Student: The target is the twitching motility protein PilT: MSSNNKFVLDANVFIEAYNRYYSFDIAPSFWNALFEHAKSGNIISIDRVKQEINNFHKDDELSKWINNNFAQWFEPTDKEEVIDTYRKIITWAVNQNQYLDIAKNDFASVADSWLVAFAKTYNFIVVTHEQFNADIKKRIPIPNVCRAFNVQYVNTFEMLRRLNIKLG

The starting nanobody, numbered sequentially along its chain, is: QVQLVESGGGLVQAGGSLRLSCAASGFTDGTLIMNWFRRAPGKEREFVAAIIAFIDKAFYTDSVQGRFTISRDHAKNTVSLQMNSLRPEDTAVYYCAALVIGPDGAYYYWGQGTRVTVSA

Folding the sequences together gives this model.
């Protein structure tokens, strides 16, 4: 059993924290903890997640923090070994009878597929609020892909517990 | 750099056929996925067909299944959409889109679109 303290965050971890759980004015300690654990090598995200956040958040507090404070910890996904894993993940997805063809195409075009590819390639735990769903057809959830590729996943609260992060 | 150019659109009567083509250029390592999307007047852009280049597997939205066929020419790096049994509701601007490995990584690129009008 490996003791893995390396977490890669999907876009909704940042967005839901900003909008719902840990707004900057209410819980600045959450954002400070992300920064400090990124410096320590425990928390990271990917370039495509940064791109997705910036597409929806223009000149707001989240966009500024992402681009000014967390920028160096959005890792590139254009490495050959990540692209090779991405190909395997997409090949798996298109061969699944569970999902509609539109869901397969959407999955191939969003950061989610690259996030799992990165996590599989470098042995990171994916951080997501999505749930495994054996019956969904219109979307390919991150946990469904993670299970297929033997990638660990946790939600934000489980990540905080594993890193012994106490807010406040 | 990476460019996608559609062709083959036009006016056709219901029941007729058209063949769209898309030429991709300016990439270094190749194409991963090639797609056709369409946007009807006053509607959001919708998925039509895709081909996963590295396994040559095609898939389609339900409304075009059995009528449209996506295919690739590896030598020319083109993708085509053969559209048969056309209906007035197929009237739209058709866009080629592709996930391509370029100088800055693997990104989606979009063509300018080609207009298809199906008259009753």
């Amino acid at each position: 059993m490996s003791s893995n303290n390396k977490f890669v965050l999907d876009a909704n971890v940042f967005i839901e924290a900003y909008n719902r759980y840990y707004s900057f004015d209410i819980a600045p300690s959450f954002w400070n903890a992300l920064f400090e654990h990124a410096k320590s090598g425990n928390i990271i995200s990917i370039d495509r997640v940064k791109q997705e956040i910036n597409n929806f958040h223009k000149d707001d507090e989240l966009s500024k923090w992402i681009n000014n404070n967390f920028a160096q910890w959005f890792e590139p996904t254009d490495k050959e070994e990540v692209i090779d894993t991405y190909r395997k993940i997409i090949t798996w997805a298109v061969n699944q009878n569970q999902y509609l063809d539109i869901a397969k195409n959407d999955f191939a075009s969003v950061a989610d597929s690259w996030l799992v590819a990165f996590a599989k390639t470098y042995n990171f735990i994916v951080v997501t609020h999505e749930q495994f769903n054996a019956d969904i057809k219109k979307r390919i959830p991150i946990p469904n892909v993670c299970r297929a590729f033997n990638v660990q996943y946790v939600n934000t609260f489980e990540m905080l517990r594993r890193l012994n992060i106490k807010l406040g | 750099q990476v460019q996608l150019v559609e062709s083959g659109g036009g006016l056709v009567q219901a029941g007729g056929s058209l063949r769209l083509s898309c030429a991709a250029s300016g990439f270094t390592d190749g194409t991963l996925i090639m797609n056709w999307f369409r946007r009807a007047p006053g509607k959001e852009r919708e998925f039509v067909a895709a081909i996963i280049a590295f396994i040559d597997k095609a898939f389609y939205t339900d409304s075009v299944q059995g009528r449209f066929t996506i295919s690739r020419d590896h030598a020319k790096n083109t993708v085509s959409l053969q559209m048969n049994s056309l209906r007035p509701e197929d009237t739209a601007v058709y866009y080629c889109a592709a996930l391509v490995i370029g100088p800055d990584g693997a990104y989606y690129y979009w063509g300018q679109g080609t207009r298809v009008t199906v008259s009753a």

Tutor: All structures and outcomes here are computed predictions, with no experimental check.

Student: What does the first step, F59H, do?

Tutor: F59, in the binder's CDR2, rests against target V94, D101, K104 and N105. With histidine there, predicted binding is greatly reduced. The variant has no reliable placement on PilT, perhaps because a smaller, more polar ring covers the valine and the lysine's carbon chain poorly. F59 stays.

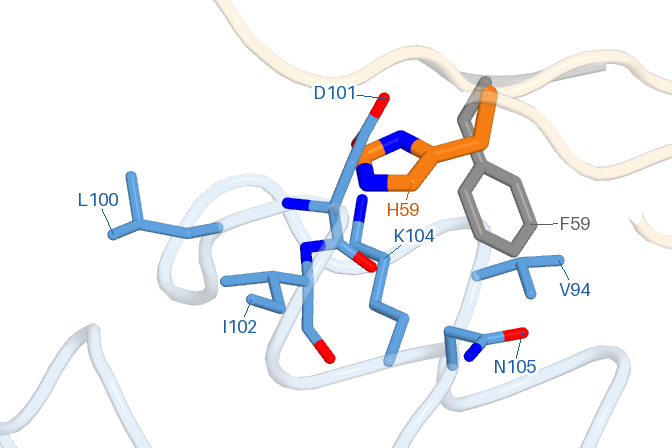
F59H is overlaid on the earlier pose, with the old side chain gray, the new one orange, and target residues including V94, D101, K104 and N105 blue. These views use one predicted model apiece and draw its polar contacts as dashes; the text goes by what most predictions agree on, which may be fewer bonds.

Student: What about I52V+G105A?

Tutor: In CDR2, I52 lies against target I90 and V94, while G105 in CDR3 grazes target D78. The pair is superior by the score and becomes the best design so far. The binder shifts: V52 only brushes target V94, and the A105 backbone hydrogen-bonds to target R48 in place of the A106 backbone. Binder N35 gains a hydrogen bond to target N105, and binder L99 meets target A108 and S109, though some packing by binder F59 and Y108 is lost. The new seating may explain the gain, but neither replacement can be credited alone.

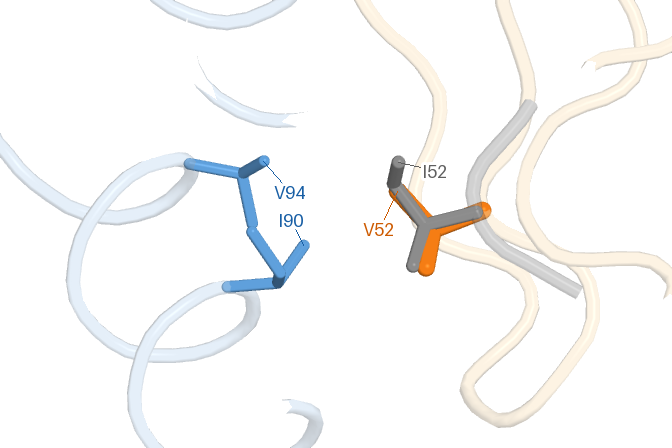
I52V is shown with target I90 and V94.

Student: Building on that pair, how does I55Y fare?

Tutor: I55 in CDR2 sits against T91 on a target helix. The modelled interaction gets much weaker, and no dependable binding arrangement emerges. A long tyrosine probably fits badly where a compact, branched side chain meets the helix, so I55 is kept.

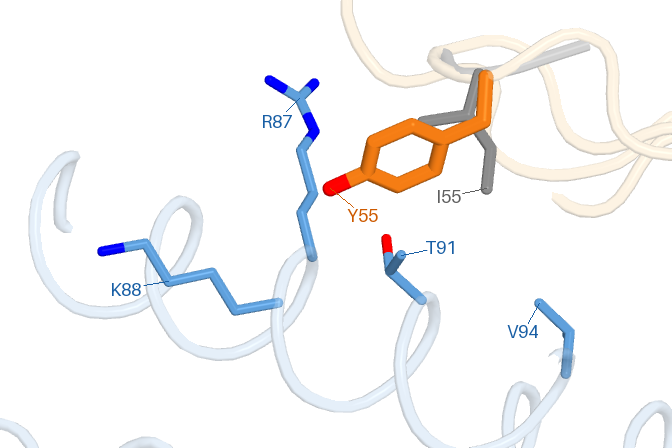
I55Y is laid onto the earlier pose beside target R87, K88, T91 and V94.

Student: And G102L?

Tutor: G102 in CDR3 hydrogen-bonds through its backbone to target R48. Leucine is predicted to destabilize the complex severely and is dropped. The binder's position becomes uncertain, possibly because the loop needs a backbone shape that glycine adopts more easily.

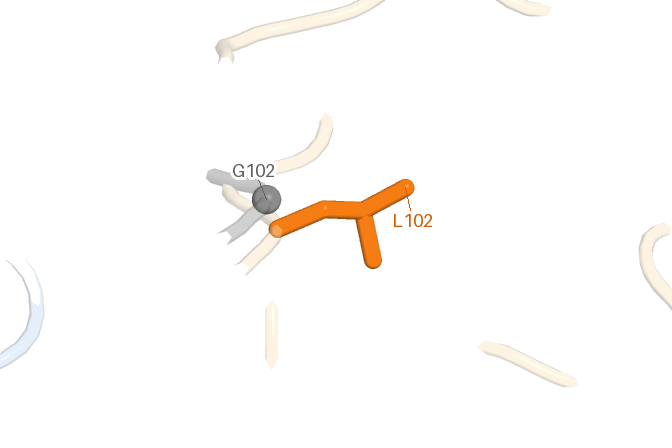
G102L is shown with no target residue near enough to draw.

Student: What happens with F54Q+P103Y?

Tutor: F54 in CDR2 presses against target R87 and I90, and P103 in CDR3 skims target D47, R48, T77 and D78. This variant is far inferior by the score and is set aside. It cannot be placed with confidence. Losing the aromatic face at 54 could be responsible, as could losing proline's restraint on the loop.

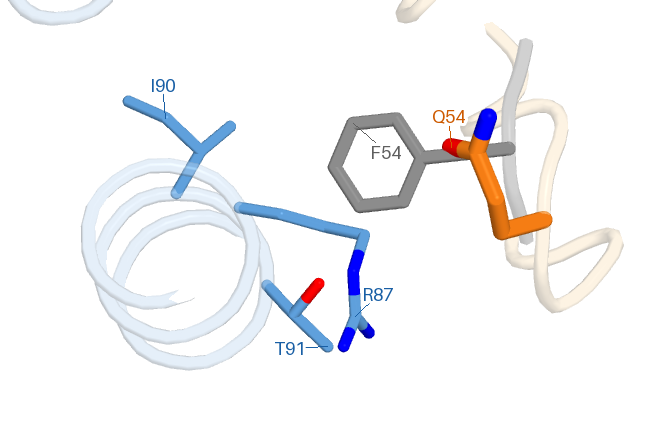
F54Q appears beside target R87, I90 and T91.

Student: How does Y108L compare?

Tutor: Binder Y108, in CDR3, forms a hydrogen bond with target N105. Predicted binding is sharply reduced, leaving no trustworthy model of the complex. Leucine has neither tyrosine's reach nor its hydroxyl, which may matter beside this polar target residue. Y108 remains.

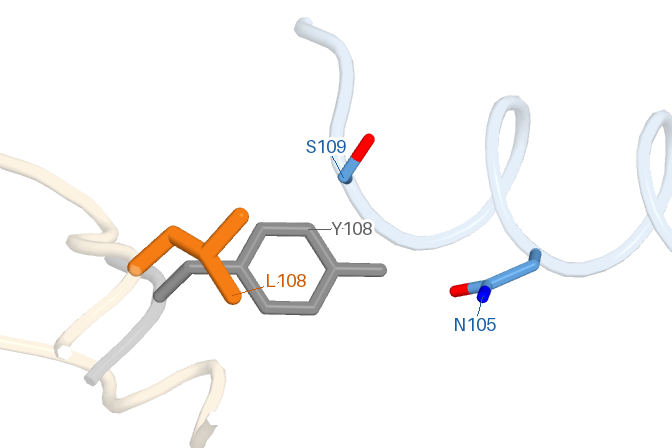
Y108L is drawn with target N105 and S109.

Student: What does D104N change?

Tutor: D104 in CDR3 lies against target D47. Predicted binding is essentially unchanged, so the best design so far keeps aspartate. Asparagine makes the same contact. Removing one of two neighboring negative charges might be expected to help, but that charge seems to matter little here.

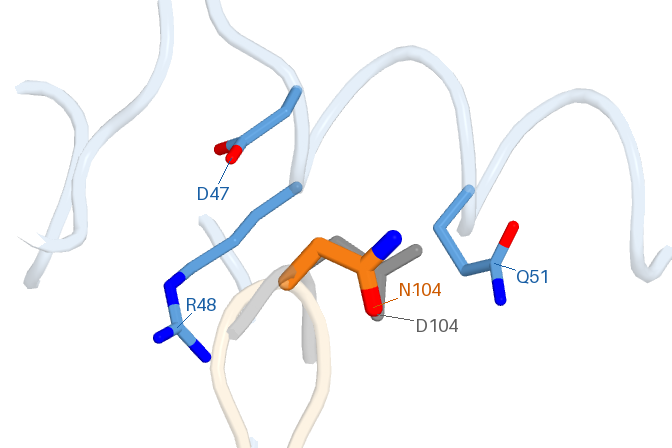
D104N is shown near target D47, R48 and Q51.

Student: And the pair N35Y+D104Y?

Tutor: N35 in CDR1 hydrogen-bonds to target N105, and binder D104 contacts target D47. The modelled interaction gets weaker, and neither replacement is kept. Y35 retains the hydrogen bond and adds packing against target N105, while Y104 only grazes target D47, R48 and D78. The looser contact at 104 may be the cost, although the two effects cannot be separated.

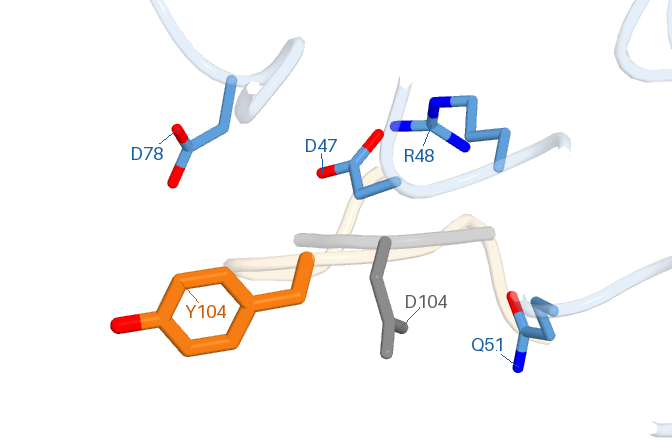
D104Y appears with target D47, R48, Q51 and D78.

Student: What comes of L99I+G102A?

Tutor: In CDR3, L99 rests on target A108 and S109, and G102 has its backbone bond to target R48. The result is inferior by the score and is not carried forward. A102 preserves that bond and binder P103 settles against target D78, but I99 only brushes target N105 and S109. Isoleucine branches closer to the backbone and may fill this spot less well; the added methyl at 102 could also contribute.

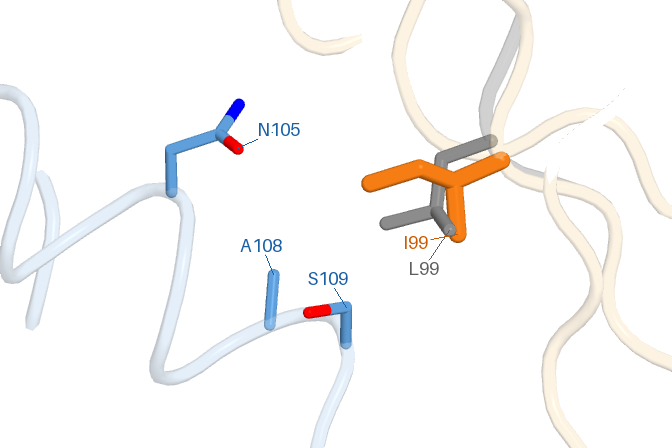
L99I is shown with target N105, A108 and S109.

Student: How about F54D+P103R?

Tutor: Binder F54 covers target R87 and I90, while binder P103 lightly touches target D47, R48, T77 and D78. Together the replacements are predicted to destabilize the complex greatly, and both are dropped. No convincing pose forms, even though each new charge is opposite to one nearby on the target. Charge pairing apparently cannot make up for losing the ring, the proline, or both.

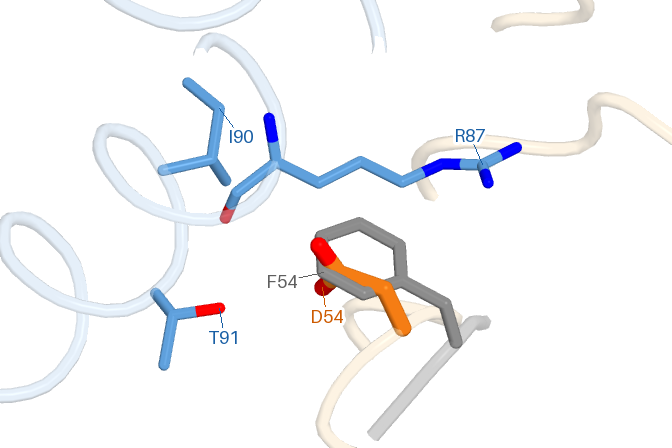
F54D is superimposed on the earlier pose near target R87, I90 and T91.

Student: What does F54W do?

Tutor: It replaces that same phenylalanine against target R87 and I90. The modelled interaction gets much stronger, making this the best design so far. W54 keeps both contacts and adds a hydrogen bond to target T91. Elsewhere, binder I101 meets target I83, and binder G102 loses its bond to target R48. Tryptophan probably suits this helix by offering a broad face for packing along with a ring NH for the threonine.

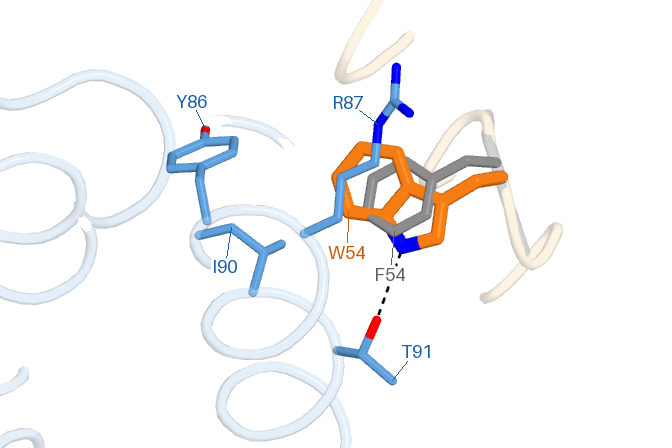
F54W is drawn beside target Y86, R87, I90 and T91.

Student: From there, what about W54H?

Tutor: W54 lies over target R87 and I90 and bonds to T91. Histidine is far inferior by the score, so tryptophan stays. The binder no longer has a well-defined position, suggesting that the smaller ring supplies too little packing in this version of the design.

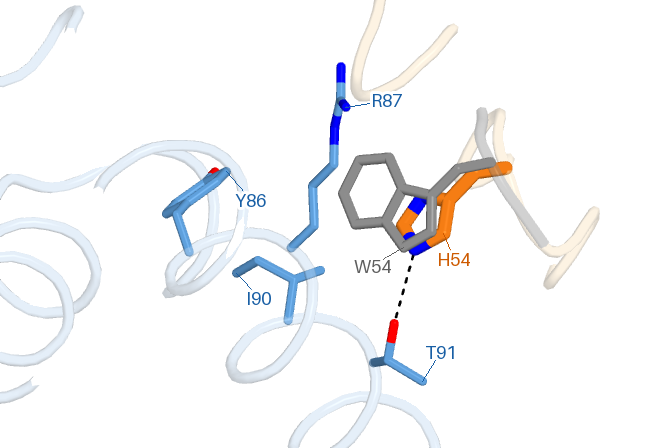
W54H is shown with target Y86, R87, I90 and T91.

Student: And W54H+A106N?

Tutor: W54 has those same contacts, and A106 in CDR3 only just reaches target R48. Predicted binding is improved, and the pair becomes the best design so far. H54 rests on target R87 and hydrogen-bonds to its backbone and to target T91. N106 hydrogen-bonds to target R48, Y86 and the backbone of A108. Binder G102 regains its bond to target R48, binder L32 meets target I90, and binder I101 trades target I83 for Y86.

Because W54H alone fares so badly, A106N accounts for the rescue. Its amide can both donate and accept hydrogen bonds, and may anchor CDR3 well enough for histidine to settle. Whether histidine beats tryptophan once N106 is present is untested.

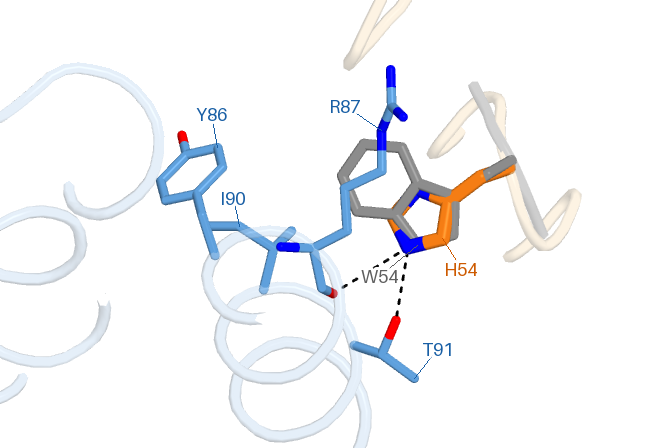
W54H, from W54H+A106N, appears beside target Y86, R87, I90 and T91.

Student: With that pair in place, how does K57Y+A105V do?

Tutor: K57 in CDR2 lies along target V94 and hydrogen-bonds to target N95; binder A105 grazes target R48. The modelled interaction gets far weaker, and the pair is discarded. Y57 still contacts V94 but bonds to its backbone instead of to N95, while V105 remains in light contact with R48. Losing the N95 bond may matter, or a branched valine may strain the loop, but these modest contact changes do not fully explain so large a drop.

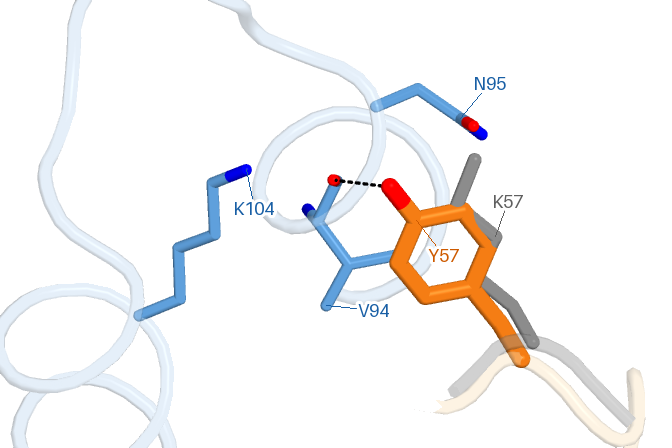
K57Y is drawn with target V94, N95 and K104.

Student: What is the effect of L99F+G102N?

Tutor: Binder L99 now sits on target A108, and the G102 backbone bonds to target R48. Predicted binding is heavily reduced, so both original residues stay. There is no reliable pose to inspect. Crowding by phenylalanine and loss of glycine's flexibility are both plausible causes.

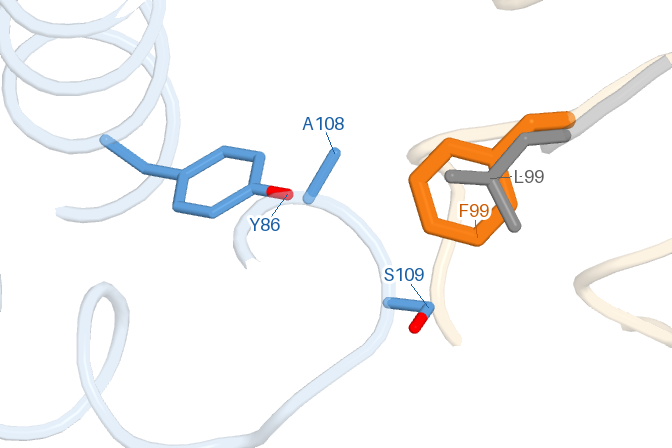
L99F is overlaid on the earlier pose with target Y86, A108 and S109.

Student: And L99S+G102Y at the same positions?

Tutor: Again the old residues contact target A108 and R48, respectively. By the score this variant is far inferior, and it is not kept. S99 makes no consistent target contact, and Y102 leans on target D78 without the R48 bond. Other contacts rearrange: the binder's I101 backbone takes up R48, and binder L32 moves from target I90 to W114. Serine may be too short to replace leucine, and tyrosine may reshape the loop.

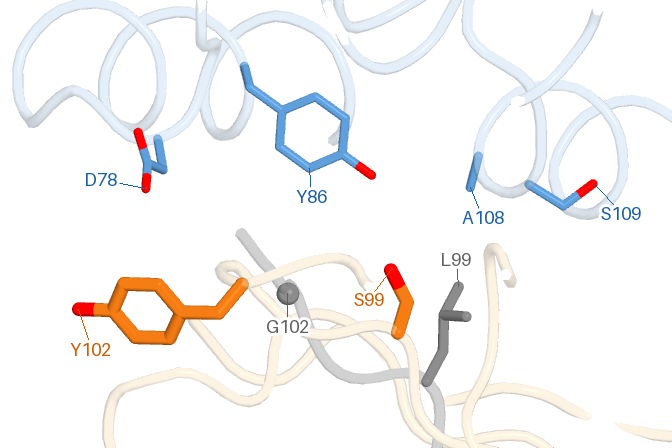
G102Y and L99S are shown with target D78, Y86, A108 and S109.

Student: What does H54Q+D104K give?

Tutor: Binder H54 packs against target R87 and bonds to its backbone and to T91, while binder D104 contacts target D47. The pair is predicted to destabilize the complex and is dropped. Q54 merely brushes R87, the new lysine skims target D47, R48 and Q51, and binder F47 loses its packing against target D101. The lost ring and hydrogen bonds at 54 are a likely cause, though the lysine may share the blame.

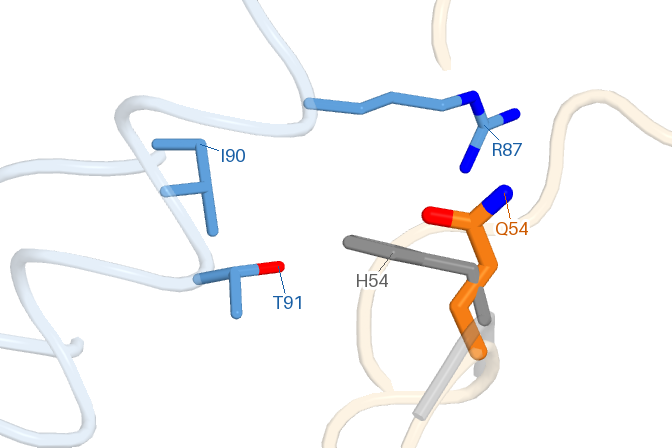
H54Q appears with target R87, I90 and T91.

Student: Which design comes out best overall?

Tutor: The one carrying I52V+F54H+G105A+A106N, which is far superior to the start by the score and has a confidently predicted interface.

Its sequence is: QVQLVESGGGLVQAGGSLRLSCAASGFTDGTLIMNWFRRAPGKEREFVAAIVAHIDKAFYTDSVQGRFTISRDHAKNTVSLQMNSLRPEDTAVYYCAALVIGPDANYYYWGQGTRVTVSA

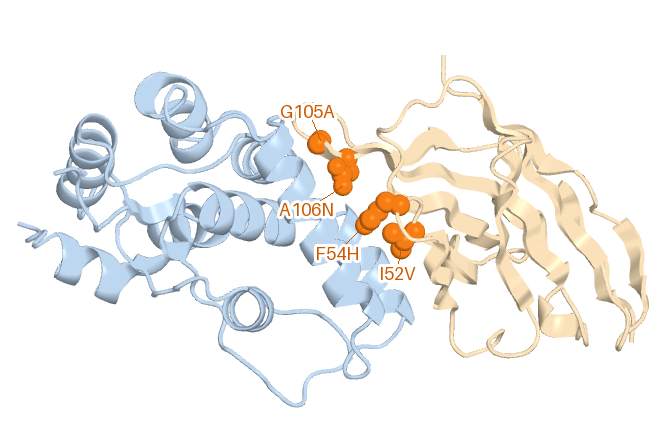
The whole final complex shows the target in pale blue and the binder in pale orange, with side chains that differ from the start as orange spheres.

Student: So what does this target want from a binder?

Tutor: The predictions favor a CDR2 fitted closely to the target helix running through R87, I90, T91, V94 and N95. Binder position 54 does best with a ring that can also hydrogen-bond: tryptophan, or histidine when N106 accompanies it. Nearby, they favor compact I55 over tyrosine, nonpolar F59 over histidine, and probably K57 for reaching target N95.

In CDR3, they favor an amide at 106 linking target R48, Y86 and A108, glycine at 102, and tyrosine at 108 facing target N105. Leucine appears to suit binder position 99, although it is only ever replaced alongside G102. Binder position 104 accepts aspartate or asparagine about equally.

The predictions argue against bulk at binder position 102, against shrinking the ring at 54 without support elsewhere and, from paired replacements only, against removing that ring or relying on opposite charges to substitute for close packing.